The starting design was a 93-residue helical minibinder directed at a putative zinc ribbon domain-containing protein from bacteria. All structures here were computed, and every statement about binding rests on scoring those modelled interfaces rather than on measurement.

Target: MSYAYCQSCARVIHNPRDLGTEADGSLNRDFCRRCYAEGCFTEPRLTRRQIISRIVPLWMKENNLTYREALVDVNHFISGLRRWQTHKTWT

Starting design: NNFLKKFSKKDLKIILKIAKEIKKEAKHKGMSLEQVAQKILKAIEKNGIHLSDREIVQILMFVKKFGKNGEKDADKLIEAIIEKLEEALKRRQ

Structure prediction before any mutation:
């Protein structure tokens, strides 16, 4: 099984069943079902800063990093995700 | 880097062996950077080494960044991984 990760929340997508869905029920390969359903983000008002603040504590724990170190890493990481890129067009 | 410090010396030796075997395979076949990453991840799991979701993402992101720096050569990716593993093992005494 190929490993992939959600381009919104960075969680690993373990099964095709965990992929997001378009309005017509087809699977979306970029996002997980928690983040994207029926053609829309489930949290359309979620900001980059909010997703960063959710990930930083997990990153600190898993990598034994200070808050400042984890914040730098997570900011860089989030910038590579399709949802959080500045020139992405989303509906 | 701090990523490798989480693994025991035993596990690092297993991962190093895996990387060396995949290097041999990549020289025999044309492998993409993504194919190398997926084979490494699957082989680590097959050898009983648990990877958290964050560890899986960190490996996949390392590979993606390696390719974006203009490097498409799977052999160079695998050599970079082997070098990091060997350095981590040398620091373990």
């Amino acid at each position: 099984m190929s490993y992939a990760y959600c381009q919104s929340c960075a969680r690993v997508i373990h099964n095709p069943r965990d992929l997001g869905t378009e309005a017509d029920g087809s699977l979306n390969r970029d996002f997980c079902r928690r983040c994207y359903a029926e053609g829309c983000f489930t949290e359309p008002r979620l900001t980059r800063r909010q997703i960063i603040s959710r990930i930083v504590p997990l990153w600190m724990k898993e990598n034994n990093l200070t808050y400042r170190e984890a914040l730098v890493d997570v900011n860089h990481f989030i910038s590579g995700l399709r949802r959080w890129q500045t020139h992405k067009t989303w509906t | 880097n701090n990523f490798l410090k989480k693994f025991s010396k035993k596990d690092l030796k297993i991962i190093l062996k895996i990387a060396k075997e995949i290097k041999k395979e990549a020289k025999h076949k044309g492998m993409s950077l993504e194919q190398v990453a997926q084979k490494i991840l699957k082989a680590i799991e097959k050898n009983g080494i648990h990877l958290s979701d964050r560890e899986i993402v960190q490996i996949l992101m390392f590979v993606k960044k390696f390719g974006k720096n203009g490097e498409k050569d799977a052999d160079k990716l695998i050599e970079a991984i082997i070098e990091k593993l060997e350095e981590a093992l040398k620091r373990r005494q």

The binder's second helix lay against the start of the target chain, with Gln38, Leu41 and Lys42 gathered around target Tyr3. Its third helix crossed the target's strand residues Tyr5 and Val12 and helical residues Trp59 and Phe77. Each candidate was built from, and compared with, the best design so far, called the reference.

## Candidate 1

In the second helix, the edits were lysine 42 to phenylalanine and glutamate 45 to lysine. Lys42 had touched target Met1 and Tyr3 and hydrogen-bonded to the Met1 backbone, while Glu45 only grazed Tyr3. Computed binding was essentially unchanged, and neither edit was kept. Phe42 retained only the Tyr3 contact and Lys45 stayed peripheral, suggesting that the bond to Met1 was dispensable.

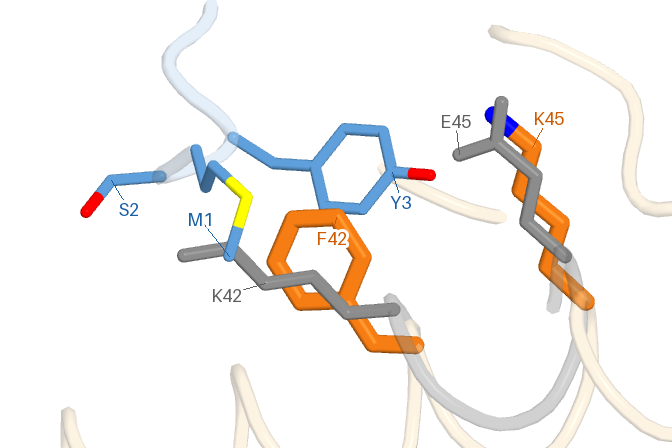
Lysine 42 to phenylalanine and glutamate 45 to lysine near target Met1, Ser2 and Tyr3, with old side chains gray, new ones orange and target residues blue. Only one of the repeated predictions is pictured each time, with dashes for its possible hydrogen bonds; only those that persist from model to model count as bonds in the text.

## Candidate 2

Valine 57 to leucine lengthened a third-helix side chain that rested on target Tyr5 and Phe77. The score was level, so the reference stood. Leu57 exchanged Tyr5 for target Ala10 and kept Phe77, apparently trading one hydrophobic contact for another.

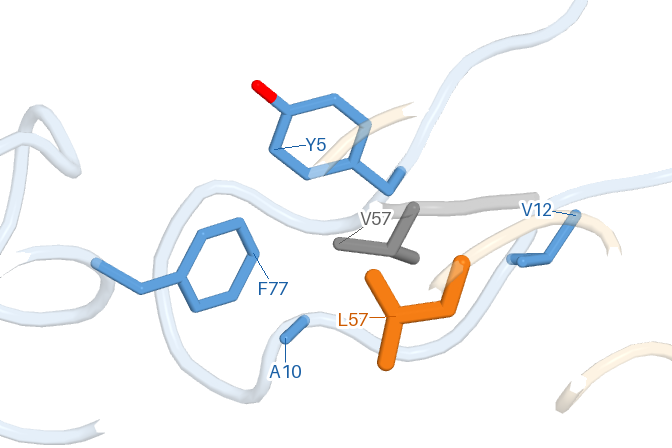
Valine 57 to leucine, with target Tyr5, Ala10, Val12 and Phe77.

## Candidate 3

Valine 57 to leucine returned, joined in the same helix by aspartate 53 to glutamine and glutamine 58 to histidine. On the target, Val57 had contacted Tyr5 and Phe77, Asp53 had touched Val12 and hydrogen-bonded to His14, and Gln58 had met Trp59.

The combination was expected to enhance affinity and became the reference. Gln53 hydrogen-bonded to the target's Val12 backbone, Leu57 lay against Tyr5 and Trp59, and His58 stayed on Trp59. Since Leu57 alone had been neutral, the gain probably involved one or both of the other edits.

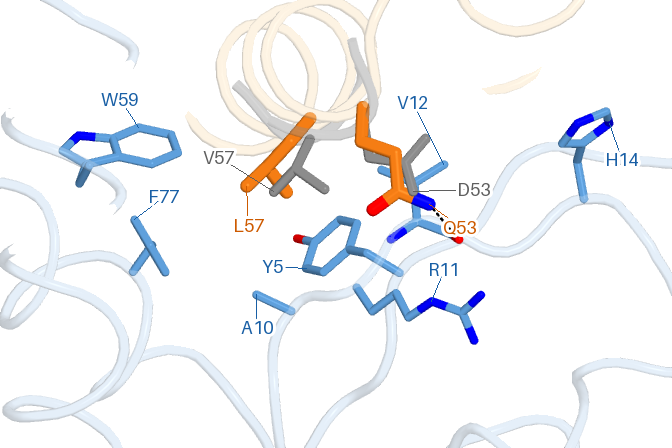
Valine 57 to leucine and aspartate 53 to glutamine, with target residues including Tyr5, Val12, His14 and Trp59.

## Candidate 4

The edits were lysine 6 to arginine, leucine 60 to isoleucine and lysine 65 to asparagine. Loop residue Lys6 had brushed target Glu62. In the third helix, Leu60 had covered target Tyr3, Ala4 and Tyr5, and Lys65 had hydrogen-bonded to target His76.

This candidate was inferior by the score and was dropped. Arg6 found no stable partner, Ile60 reached only Tyr5, and Asn65 scarcely met His76. These losses may have outweighed new contacts made by the binder's Gln53 and His58.

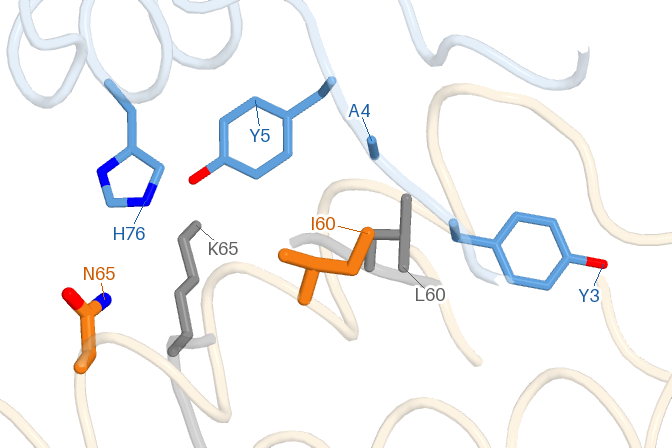
Leucine 60 to isoleucine and lysine 65 to asparagine, with target Tyr3, Ala4, Tyr5 and His76.

## Candidate 5

Glutamine 38 to threonine was paired with leucine 57 to phenylalanine. Gln38 had touched target Ser2 and Tyr3 and hydrogen-bonded to the Tyr3 backbone, while Leu57 sat against target Tyr5 and Trp59. Computed binding fell steeply, and both edits were discarded. No reliable binding arrangement emerged. Threonine may have been too short for the backbone bond, or phenylalanine too bulky for its site.

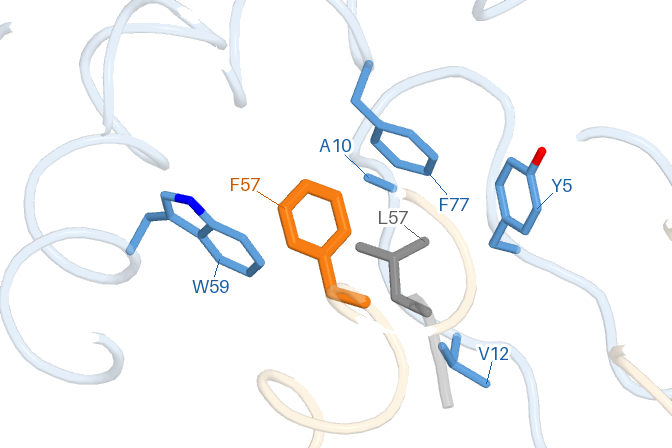
Leucine 57 to phenylalanine, with target Tyr5, Ala10, Val12, Trp59 and Phe77.

## Candidate 6

This candidate combined lysine 42 to asparagine with leucine 60 to phenylalanine. Both old residues had touched target Tyr3, and Leu60 also met target Ala4 and Tyr5. It was expected to be a stronger binder and replaced the reference.

Phe60 lay against both tyrosines, whereas Asn42 made only glancing contacts. The binder's Leu57 and His58 gained packing on target Val12 and Phe77, respectively, although Gln53 lost its backbone bond. An aromatic ring plausibly suited the tyrosine pair, but neither edit was tested alone.

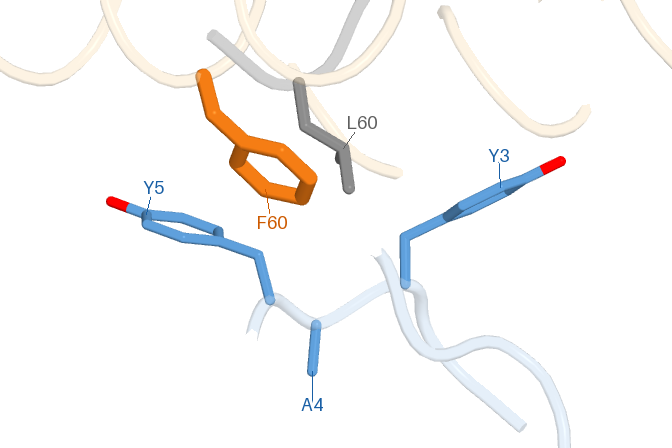
Leucine 60 to phenylalanine, with target Tyr3, Ala4 and Tyr5.

## Candidate 7

Glutamine 38 to leucine accompanied isoleucine 56 to tyrosine and leucine 57 to phenylalanine. Gln38 had bonded to the target's Tyr3 backbone, Ile56 had bridged target Tyr3 and Val12, and Leu57 had nestled among target Tyr5, Ala10, Val12, Trp59 and Phe77.

The set was expected to reduce affinity greatly and was rejected. The complex could not be modelled with confidence. Leucine's side chain cannot hydrogen-bond, and two added rings may have crowded the interface, but these effects could not be separated.

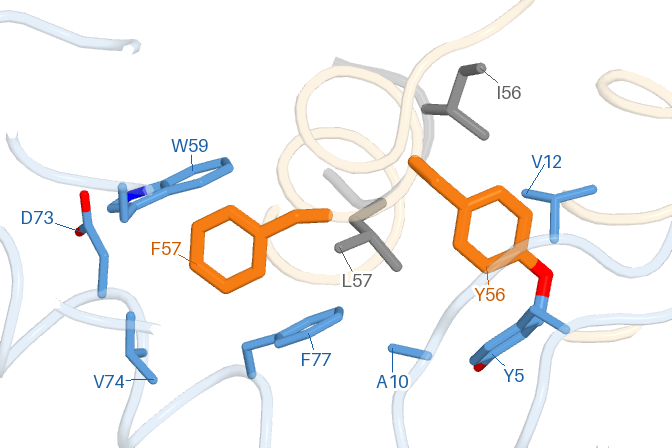
Leucine 57 to phenylalanine and isoleucine 56 to tyrosine, with target residues including Tyr5, Val12, Trp59 and Phe77.

## Candidate 8

The single edit was lysine 64 to tyrosine, where the third-helix lysine had hydrogen-bonded to the backbone of target Gly80. Computed binding rose sharply, making this the new reference.

Tyr64 packed against target His76 and Phe77 and hydrogen-bonded to the His76 backbone, so its ring and hydroxyl both appeared useful. The binder also shifted position. Its Phe3 formed a backbone-to-backbone hydrogen bond with target Glu62, its Lys6 formed a salt bridge to the same residue, and its Gln53 regained the bond to target Val12, while its Arg54 lost some packing. Part of the gain may have come from this reseating.

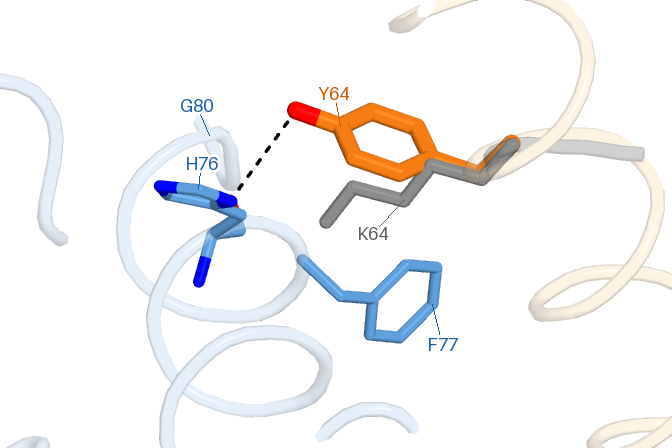
Lysine 64 to tyrosine, with the old binder laid onto the new pose beside target His76, Phe77 and Gly80.

## Candidate 9

Isoleucine 56 to methionine altered the third-helix residue touching target Tyr3 and Val12. Expected affinity hardly moved, and isoleucine was retained. Met56 kept both contacts, suggesting that a flexible hydrophobic chain of similar size could do the same job.

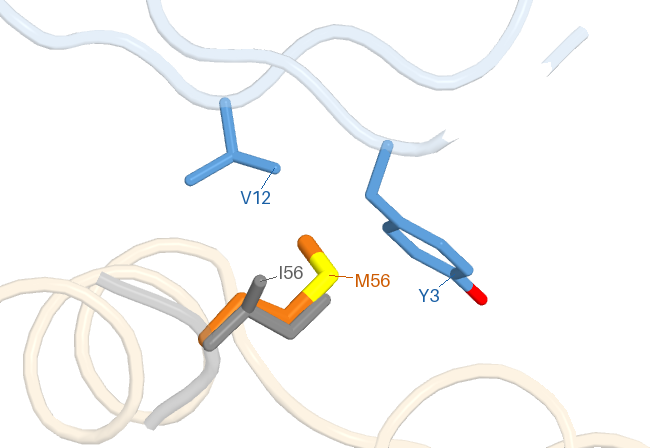
Isoleucine 56 to methionine, with target Tyr3 and Val12.

## Candidate 10

Asparagine 1 to aspartate was combined with isoleucine 56 to serine. Asn1, at the binder's tip, had skimmed target Lys61 through Asn64, while Ile56 packed against target Tyr3 and Val12. The candidate was far inferior by the score and was set aside. Its placement on the target was uncertain. Small, polar serine probably gave up hydrophobic packing, though added negative charge near target Glu62 could also have contributed.

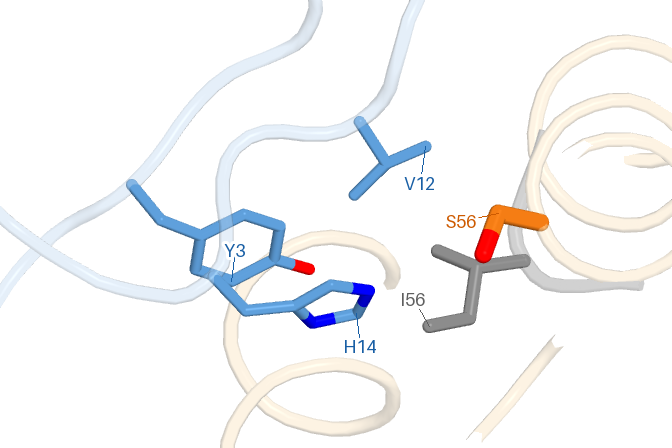
Isoleucine 56 to serine, with target Tyr3, Val12 and His14.

## Candidate 11

Phenylalanine 62 to methionine changed a third-helix residue in marginal contact with target Trp59. Computed binding stayed about the same, leaving the reference in place. Met62 was equally marginal, consistent with a position contributing little to the interface.

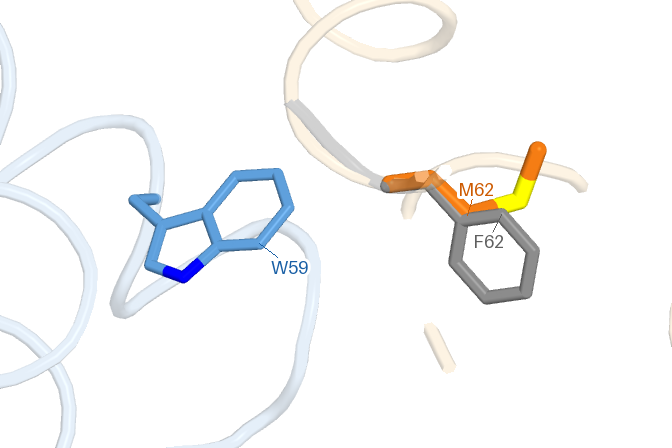
Phenylalanine 62 to methionine, with target Trp59.

## Candidate 12

Glutamine 38 to glutamate replaced the amide that packed against target Tyr3 and hydrogen-bonded to its backbone. This was expected to be a much weaker binder and was not kept. No dependable pose was found. Glutamate has nearly the same shape but is charged and lacks the amide's hydrogen-bond donor. A need for that donor would also fit the candidates carrying threonine, which is shorter, or leucine here.

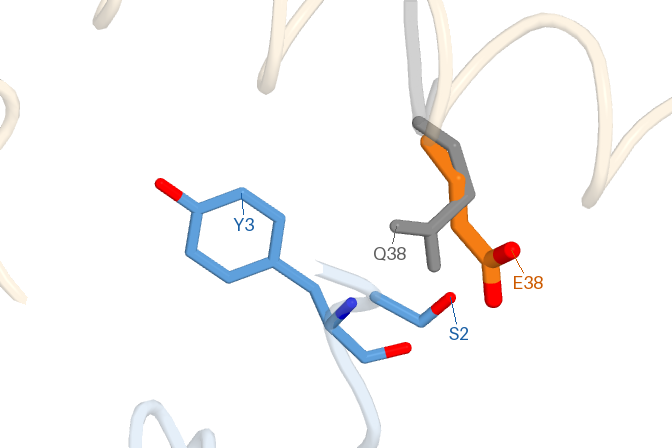
Glutamine 38 to glutamate, with target Ser2 and Tyr3.

## Candidate 13

The edit was tyrosine 64 to isoleucine. Tyr64 had lain against target His76 and Phe77 and bonded to the His76 backbone. The change was expected to reduce affinity severely, so tyrosine stayed. Ile64 merely grazed target Tyr5, and the binder's Phe3 and His58 lost their bonds to target Glu62. Hydrophobicity alone seemed insufficient without tyrosine's reach and hydroxyl.

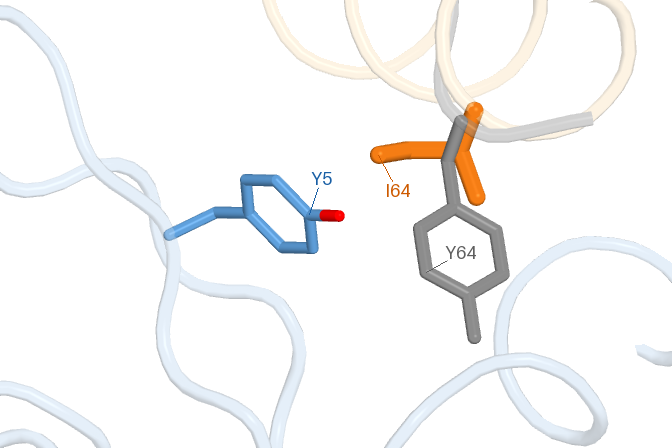
Tyrosine 64 to isoleucine, with the old binder laid onto the new pose beside target Tyr5.

## Candidate 14

Asparagine 1 to serine came with phenylalanine 60 to leucine. Asn1 had lightly touched target Lys61 through Asn64, and Phe60 had covered target Tyr3 and Tyr5. Computed binding dropped a long way, and the reference was unchanged. The model gave no trustworthy interface. Losing the ring may have mattered, but earlier references had accommodated Leu60, so the shifted pose or the edit at position 1 could also have been involved.

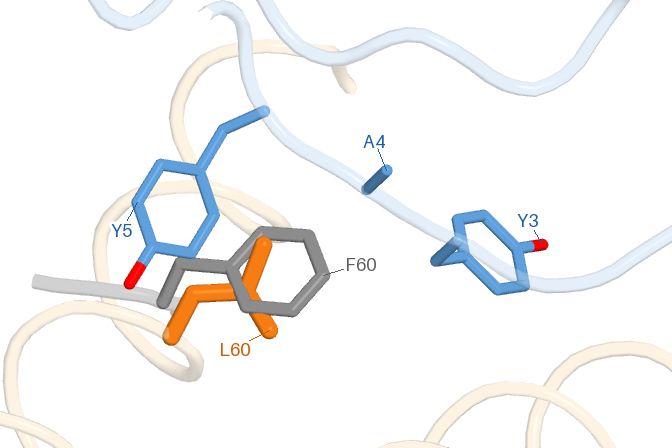
Phenylalanine 60 to leucine, with target Tyr3, Ala4 and Tyr5.

## Candidate 15

The edits were phenylalanine 3 to lysine and methionine 61 to phenylalanine. The binder's loop residue Phe3 had bonded through its backbone to target Glu62, and Met61, in the third helix, had fitted among target Ile55, Trp59, Val74 and Phe77. By the score this candidate was greatly inferior, and it was abandoned.

The binder moved, with Phe61 now against target Tyr5, His76, Phe77 and Gly80. Lys3 had no lasting contact, and the binder's Lys6 lost its salt bridge. The rigid ring may not have fitted methionine's pocket, although the loop edit could also have displaced the binder.

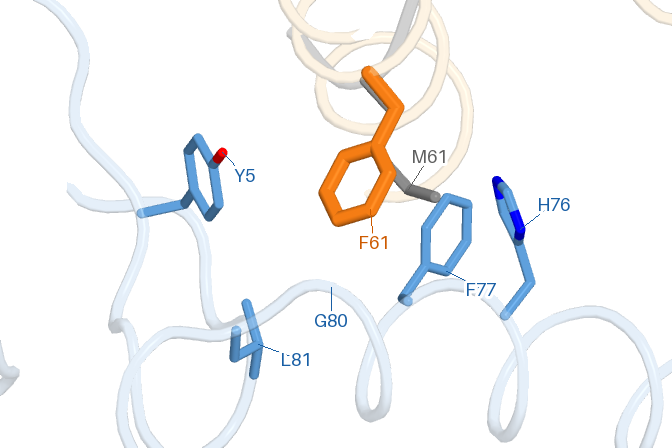
Methionine 61 to phenylalanine, with the old binder laid onto the new pose beside target Tyr5, His76, Phe77, Gly80 and Leu81.

## Candidate 16

Glutamine 38 to leucine was paired with tyrosine 64 to leucine. The old side chains had packed against target Tyr3 and His76, respectively, and bonded to their backbones. A much weaker binder was expected, and neither edit was adopted. No convincing complex was predicted. Both hydrogen-bonding groups were gone, and the earlier single edits at these positions suggested that either loss could have been enough.

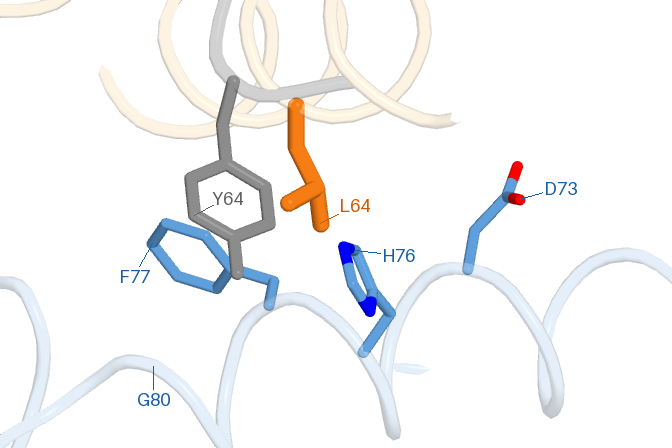
Tyrosine 64 to leucine, with target Asp73, His76, Phe77 and Gly80.

## The final design

Candidate 8 was the best overall, far superior to the start by the score and with a confidently predicted interface. It differed from the start by Asn42, Gln53, Leu57, His58, Phe60 and Tyr64.

Final design: NNFLKKFSKKDLKIILKIAKEIKKEAKHKGMSLEQVAQKILNAIEKNGIHLSQREILHIFMFVYKFGKNGEKDADKLIEAIIEKLEEALKRRQ

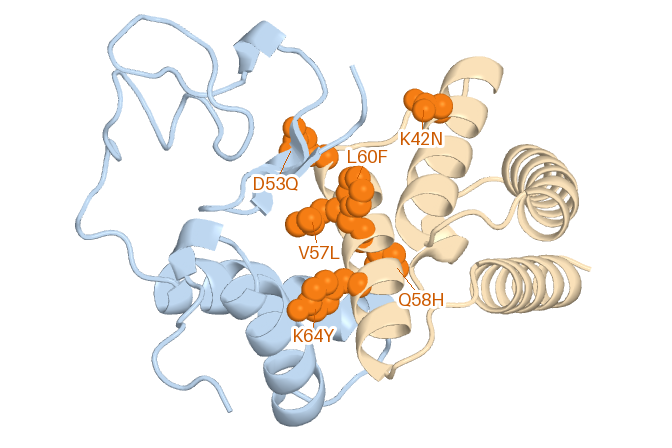
The whole final complex, with the target pale blue, the binder pale orange and side chains differing from the start as orange spheres.

The predictions favored a hydrophobic binder face flanked by hydrogen bonds to the target backbone. The clearest preferences, each supported by single edits, were glutamine at binder position 38 for target Tyr3 and tyrosine at 64 for target His76 and Phe77.

Between them, the models favored isoleucine or methionine at 56 against target Tyr3 and Val12, and valine or leucine at 57 near target Phe77. Less directly, they supported phenylalanine at 60 on target Tyr3 and Tyr5, and methionine at 61 between target Trp59 and Phe77. Binder Gln53 bonded to the target's Val12 backbone, binder Lys6, Arg54 and His58 complemented target Glu62, and binder Lys65 paired with target Asp73. Positions 42, 45 and 62 appeared more tolerant.

The predictions argued against losing the amide at 38 or placing an aliphatic residue at 64. Rings at 56, 57 or 61 and serine at 56 also looked worth avoiding, though each was tried only alongside other edits.